Designing a minibinder against a Pectobacterium YCII-related protein

The binder covers a mixed surface of strands and loops on its target, a YCII-related domain-containing protein from Pectobacterium. This surface includes an arginine-rich loop, exposed backbone and several hydrophobic side chains.

Target sequence: MHEHKTAEFQVTLCLAAESARRTPCRSGYRPNHKDPVSGAYFMGQFHFDGEIAAGETTSATVTVIASAEQVDTLSRVGTWTLWEGPHYIGYVTLNQ

Starting binder, 92 residues: MYKVYVKTMDGVELAAEADTKKEAVKAVKKLIKEIAPDVKVSDDGKVHKVVDDEDGDDDVYLGGEIVADTLEYSLSLVEEQESYNFVVEYED

Predicted starting complex, target first:
Amino acid sequence: MHEHKTAEFQVTLCLAAESARRTPCRSGYRPNHKDPVSGAYFMGQFHFDGEIAAGETTSATVTVIASAEQVDTLSRVGTWTLWEGPHYIGYVTLNQ
Amino acid sequence: MYKVYVKTMDGVELAAEADTKKEAVKAVKKLIKEIAPDVKVSDDGKVHKVVDDEDGDDDVYLGGEIVADTLEYSLSLVEEQESYNFVVEYED
């Protein structure tokens, strides 16, 4: 297993309107994040004000646990998808 | 030898080692049962969705897929807003 590190990004968190979630997400939400190149899952936790429901977006900080290579990929690609098990939940886009 | 890693917000932890892939999957099933006792995982390591039959308030989802040469499980506890990743990787 490659060494993993903590990295932080300022992002826009977008929950898909068709997501399976029946209740709004609160800060601390940590779905499965999917590497946009490799397809591997990585851990990440969102921090934001208020609640966000399916079909909504919010500004957030995300803290990820990922290899240096994955952090590089996320910075370069600037967007990746979010999942709960096999279910697509939405996506994340880097602010800058 | 097969290694089983658990990914959390605290990092990546080696949770088990096994001589065979089947034994490694069995170790993943045990870890999942400790976190989510009601989740059902197939004997061959294939993934099953587990959904609470009551109106879905306690939804727990388990996904699995092969990523390159590893087997990855993704466990989501929807009401808790939490997830876990388990990785089975062969290492000489």

Every structure and binding effect described here is predicted by computation rather than measured. Each variant is built from the best design so far and compared with it. All changes are in the binder.

What happens with T8V and S74I together? T8, in a loop, grazes target M43 and I65, while S74, in strand 5, rests against target N32 and Y41.

Prediction: The variant is far less likely to bind, by the model, and is dropped. No reliable bound arrangement emerges. Both changes replace a hydroxyl with hydrophobic bulk, and either could be responsible.

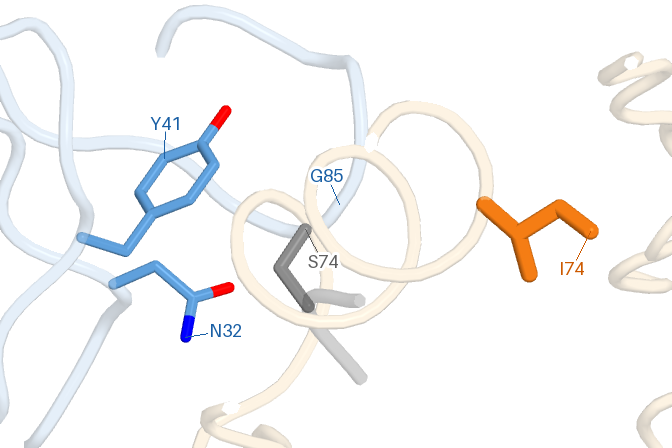
S74I overlaid on the earlier design's pose near target N32, Y41 and G85, with the old side chain gray, the new one orange and target residues blue. These views use one predicted model apiece and draw its polar contacts as dashes; the text goes by what most predictions agree on, which may be fewer bonds.

What does L62F do? L62, in strand 4, lightly brushes target G85 and P86.

Prediction: The calculation has no real preference, so leucine stays. Phenylalanine makes no lasting target contact, which may explain why the ring adds nothing.

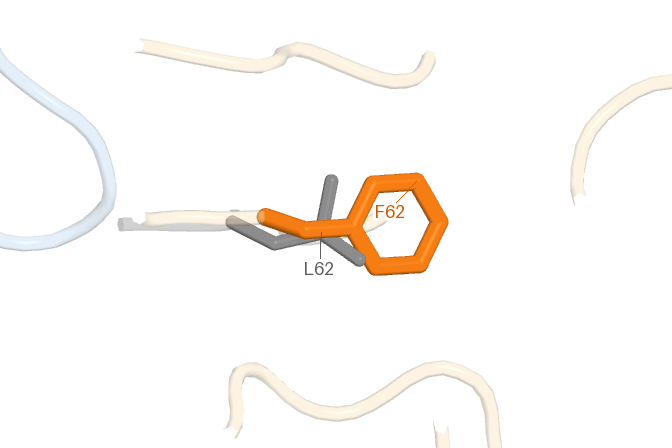
L62F, with no target residue close enough to draw.

How do D52Y and Y61A fare? D52, in strand 3, has no stable target contact, and Y61, in strand 4, lies against target E84 and H87.

Prediction: The pair outperforms in silico and is carried forward. Y52 grazes target H87, while A61 retains contact with target E84. Removing the ring at 61 may ease crowding, although this variant cannot separate the two changes.

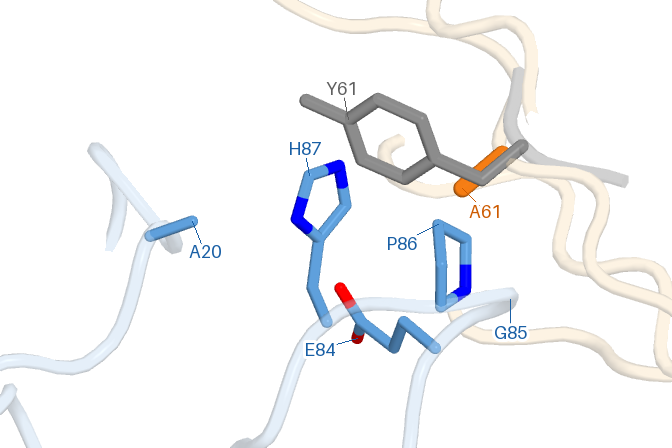
Y61A near target A20, E84, G85, P86 and H87.

What about T8S with H48P? T8 skims target M43 and I65, and H48, in another loop, makes no consistent contact.

Prediction: This variant is superior by the score, and both changes are kept. S8 skims the same residues and P48 stays clear of the target, so the contacts do not explain the gain. Proline might steady its loop.

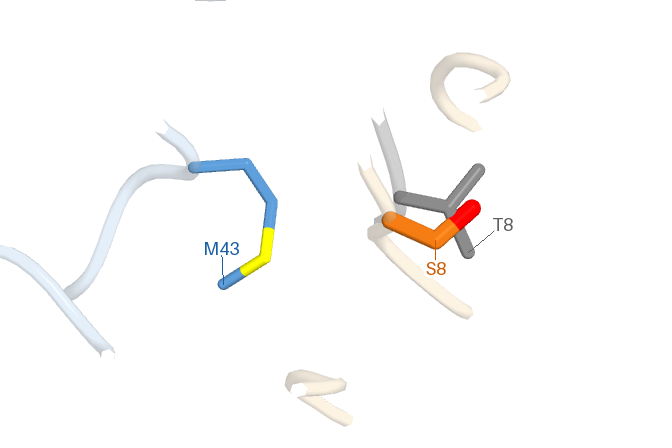
T8S beside target M43.

What follows from M9Y and S74W? Loop residue M9 nestles among target R30, M43, G44, Q45 and I65. S74 touches target N32 and Y41 and here also hydrogen-bonds to the backbone of target G85.

Prediction: Predicted binding is much weaker, and neither change is kept. The model finds no convincing complex. Either large ring could overfill a space suited to flexible methionine or small serine.

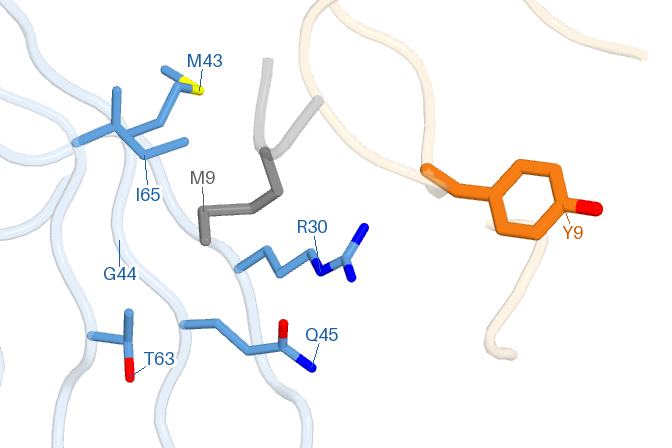
M9Y overlaid on the earlier design's pose among target R30, M43, G44, Q45, T63 and I65.

How does D58P affect the design? D58 sits in a loop, in faint contact with target R22.

Prediction: The calculation favors the change, which joins the best design so far. P58 settles against target H87. Binder V50 also reaches that histidine, P48 meets target P86, and D57 lies against target R22. Proline restricts the backbone, so it plausibly holds the loop in a shape that fits this patch.

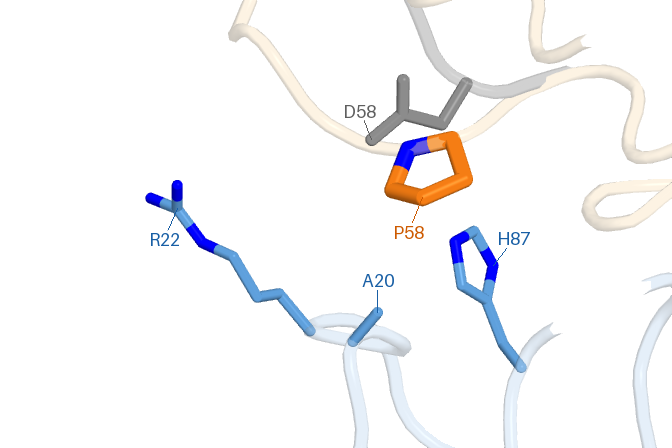
D58P near target A20, R22 and H87.

What comes of D57N with E72S? Loop residue D57 forms a salt bridge with target R22. E72, in strand 5, touches target A40 and hydrogen-bonds to the backbone of target Y41.

Prediction: The variant performs about equally in silico and is not adopted. N57 still touches target R22 but loses the salt bridge, and S72 only grazes target Y41. The lost interactions appear to contribute little, perhaps because water competes for them.

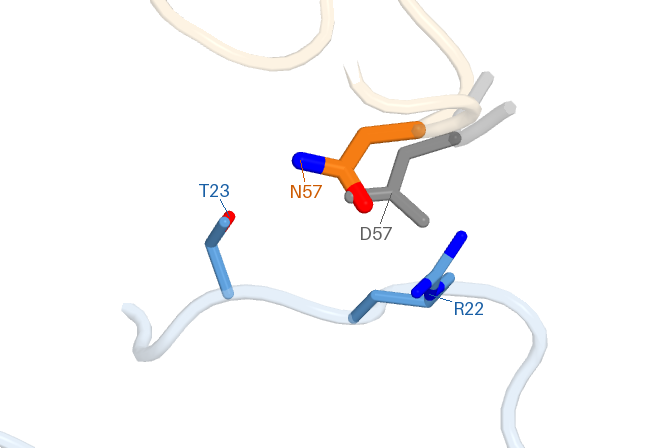
D57N near target R22 and T23.

What does L75E bring? L75, in strand 5, has only marginal contact with target N32.

Prediction: It is strongly disfavored by the calculation and discarded. No dependable pose is found. Side chains alternate sides along a strand, so with binder S74 and S76 facing the target, L75 probably faces the binder's core, where a charge would be costly.

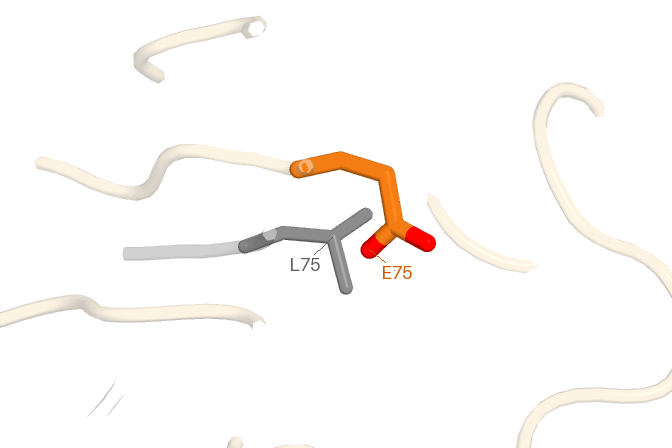
L75E, with no target residue within drawing range.

How do E82A and N85R fare in strand 6? E82 forms a salt bridge with target R30, and N85 leans on target Y41.

Prediction: The pair is far inferior by the score and is set aside. A82 hardly reaches target R30, while R85 spreads over target N32, Y41 and M43. Binder K7 loses its hydrogen bond to the backbone of target Y41. The missing charge pair, the bulky arginine or both may be to blame.

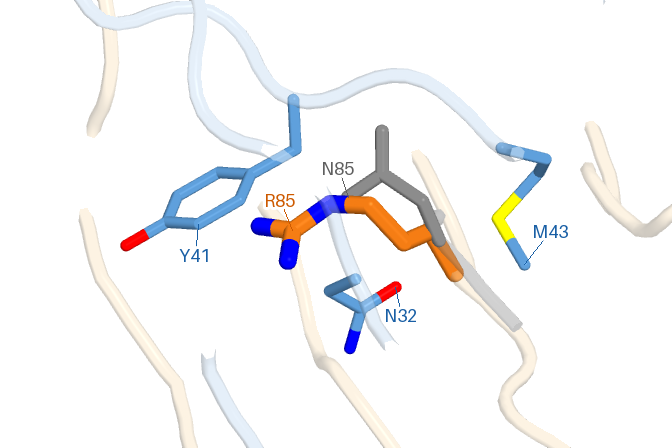
N85R beside target N32, Y41 and M43.

What if V41L accompanies D57N? Binder V41 is in a loop with no regular target contact, and D57 pairs with the charge of target R22.

Prediction: Predicted binding is essentially unchanged, and neither change is retained. L41 stays off the interface, while N57 hydrogen-bonds to target R22. A neutral polar group seems adequate here.

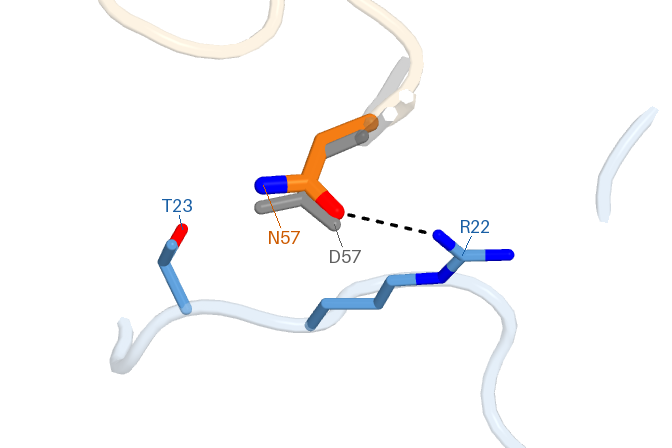
D57N next to target R22 and T23.

What does E72S do alone? E72 contacts target A40 and the backbone of target Y41.

Prediction: The score is about level, so glutamate stays. Serine only skims target Y41, binder E65 loses its hold on that tyrosine, and binder V67 leaves target A40. This group of contacts appears to have some slack.

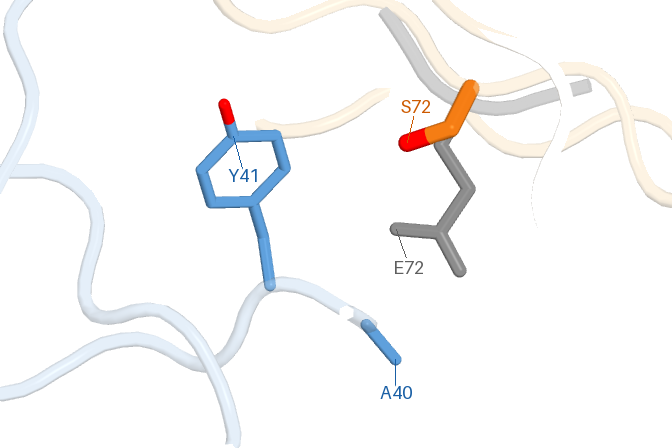
E72S near target A40 and Y41.

What is the effect of I66V? I66, in strand 4, has no persistent contact with the target.

Prediction: The variant is about as likely to bind, by the model, and is not kept. Valine also stays off the target, and probably preserves the strand because it is similarly branched and hydrophobic.

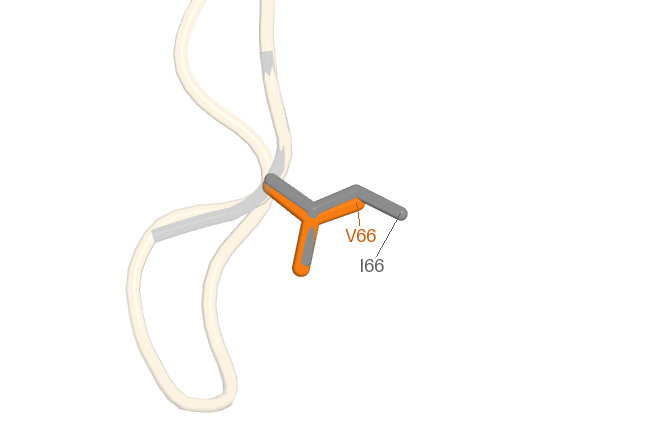
I66V, with no target residue near enough to show.

How does L62R fare? L62 just reaches target G85 and P86.

Prediction: It underperforms by a wide margin in silico and is dropped. R62 presses on both residues, but binder D57 loses its salt bridge to target R22 and P58 leaves target H87. Since phenylalanine was tolerated earlier, charge is a likelier problem than size alone.

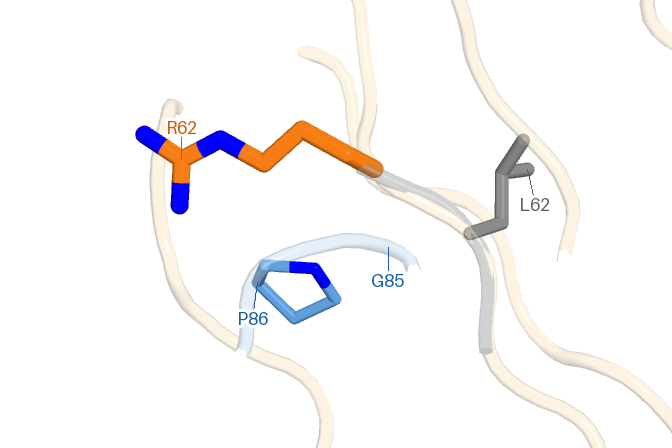
L62R beside target G85 and P86.

What about K49T with A68G? Neither K49, in strand 3, nor A68, in a loop, holds a target contact in the best design so far.

Prediction: The calculation is indifferent, and both changes are left behind. The new residues also make no lasting contact, which fits the lack of effect.

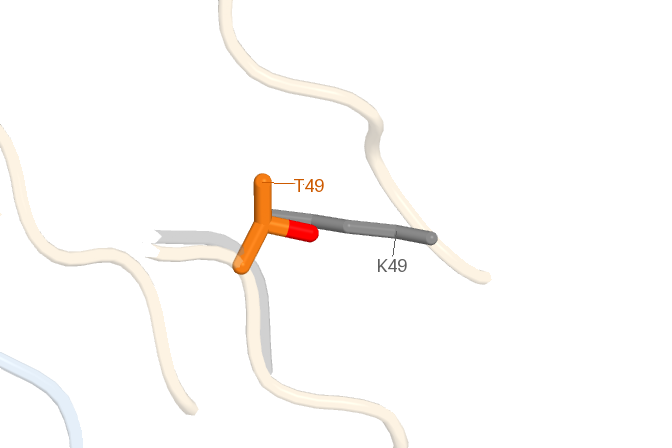
K49T, with no target residue close enough to draw.

What happens with the loop changes V78R and E79Q? V78 touches target E84 and hydrogen-bonds through its backbone to target R21. E79 makes a backbone hydrogen bond and a salt bridge to target R26.

Prediction: Predicted binding is weaker, so the pair is not adopted. R78 gains a salt bridge with target E84 but sits near the like charge of target R21. Q79 keeps only the backbone bond. Making the binder more positive probably suits this arginine-rich loop poorly.

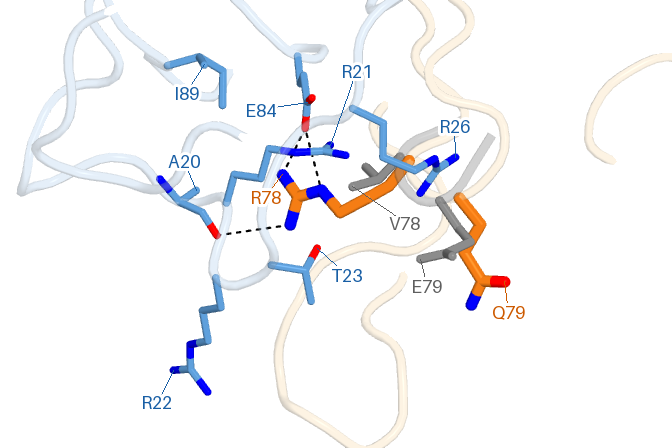
V78R and E79Q near target R21, R22, R26 and E84.

How do G63F and S83L compare? G63, in strand 4, grazes target G85 and P86. S83, in strand 6, touches target P31 and bonds to the backbone of target R30 through both its side chain and its backbone.

Prediction: The calculation heavily disfavors them, and both are discarded. F63 lies on target G85 and P86, while L83 moves to target N32 and M43, losing the bonds to target R30. Added bulk at either site may push the backbones out of alignment.

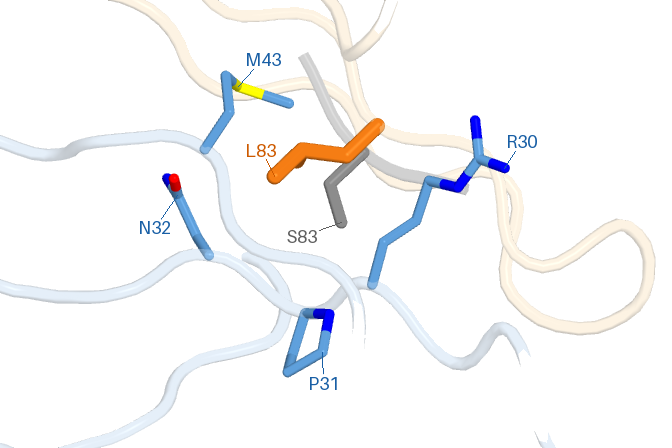
S83L among target R30, P31, N32 and M43.

What results from P48G with L62F? P48 rests on target P86, and L62 brushes target G85 and P86.

Prediction: This variant is much less likely to bind, by the model, and is dropped. G48 loses its contact, F62 still only brushes the target, and binder P58 leaves target H87. L62F was neutral in an earlier design, so suspicion falls on glycine loosening the loop, although the combination could matter.

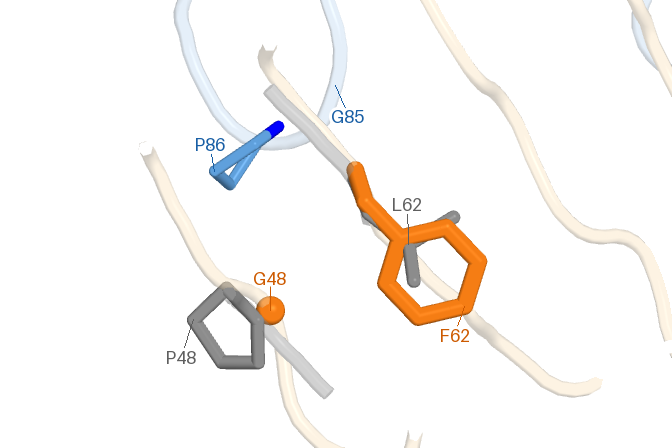
L62F and P48G near target G85 and P86.

What does restoring tyrosine with A61Y do? A61 lightly contacts the target stretch from E84 to H87.

Prediction: The result is greatly inferior by the score, so alanine stays. Y61 lies against target E84 and H87, but binder P48 loses target P86, and V50 and P58 lose target H87. One large ring seems to displace several better-fitting neighbors.

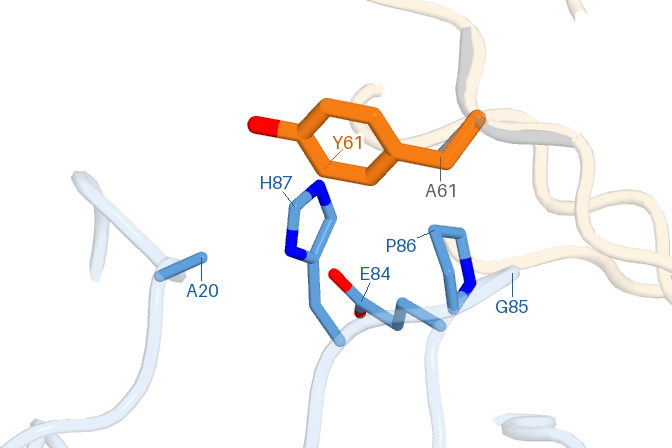
A61Y near target A20, E84, G85, P86 and H87.

What does S74A do by itself? S74 sits against target N32 and Y41 and hydrogen-bonds to the backbone of target G85.

Prediction: Predicted binding is far weaker, and serine is retained. The model gives no trustworthy pose. Alanine removes only the hydroxyl, which suggests that this group matters. The isoleucine and tryptophan variants lacked it too.

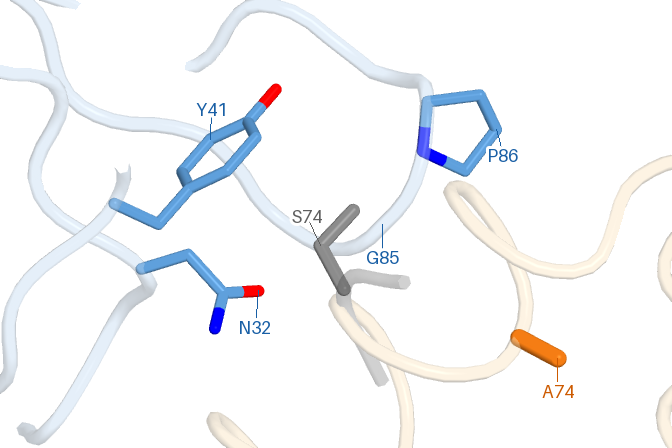
S74A overlaid on the earlier design's pose near target N32, Y41, G85 and P86.

The overall best design carries T8S, H48P, D52Y, D58P and Y61A. It far outperforms the starting binder in silico, and its interface is modelled with confidence.

Final sequence: MYKVYVKSMDGVELAAEADTKKEAVKAVKKLIKEIAPDVKVSDDGKVPKVVYDEDGDPDVALGGEIVADTLEYSLSLVEEQESYNFVVEYED

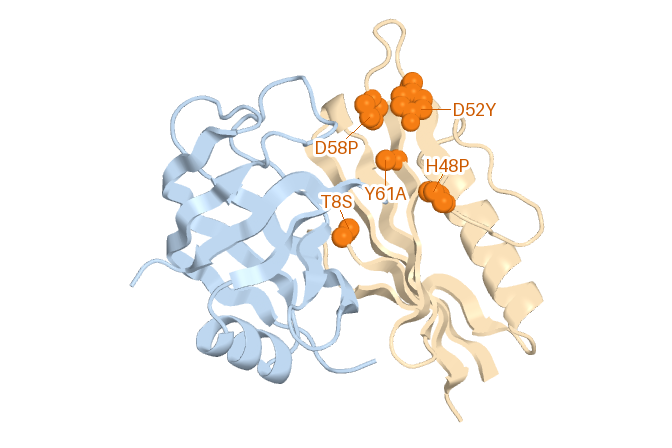
The final complex, with the target pale blue, the binder pale orange and the side chains that differ from the start as orange spheres.

The predictions favor a small hydroxyl side chain at binder position 74, beside target N32, Y41 and G85, and a hydrophobic neighbor at 75. Around target P86 and H87, they favor compact nonpolar residues: proline at binder positions 48 and 58, with alanine at 61 leaving room. Binder Q81 and S83 pair with the backbone of target R30, acidic E79 and E82 meet target R26 and R30, and flexible M9 fills the patch around target M43 and I65. These are reasonable to preserve, though their individual contributions are not isolated.

The calculations tolerate a neutral polar residue at binder position 57 and a shorter one at 72. They argue against charge at 62 or 75, losing the hydroxyl at 74 and a large ring at 61. Paired changes also suggest avoiding glycine at 48, extra bulk at 63 or 83, and added positive charge facing the target's arginines.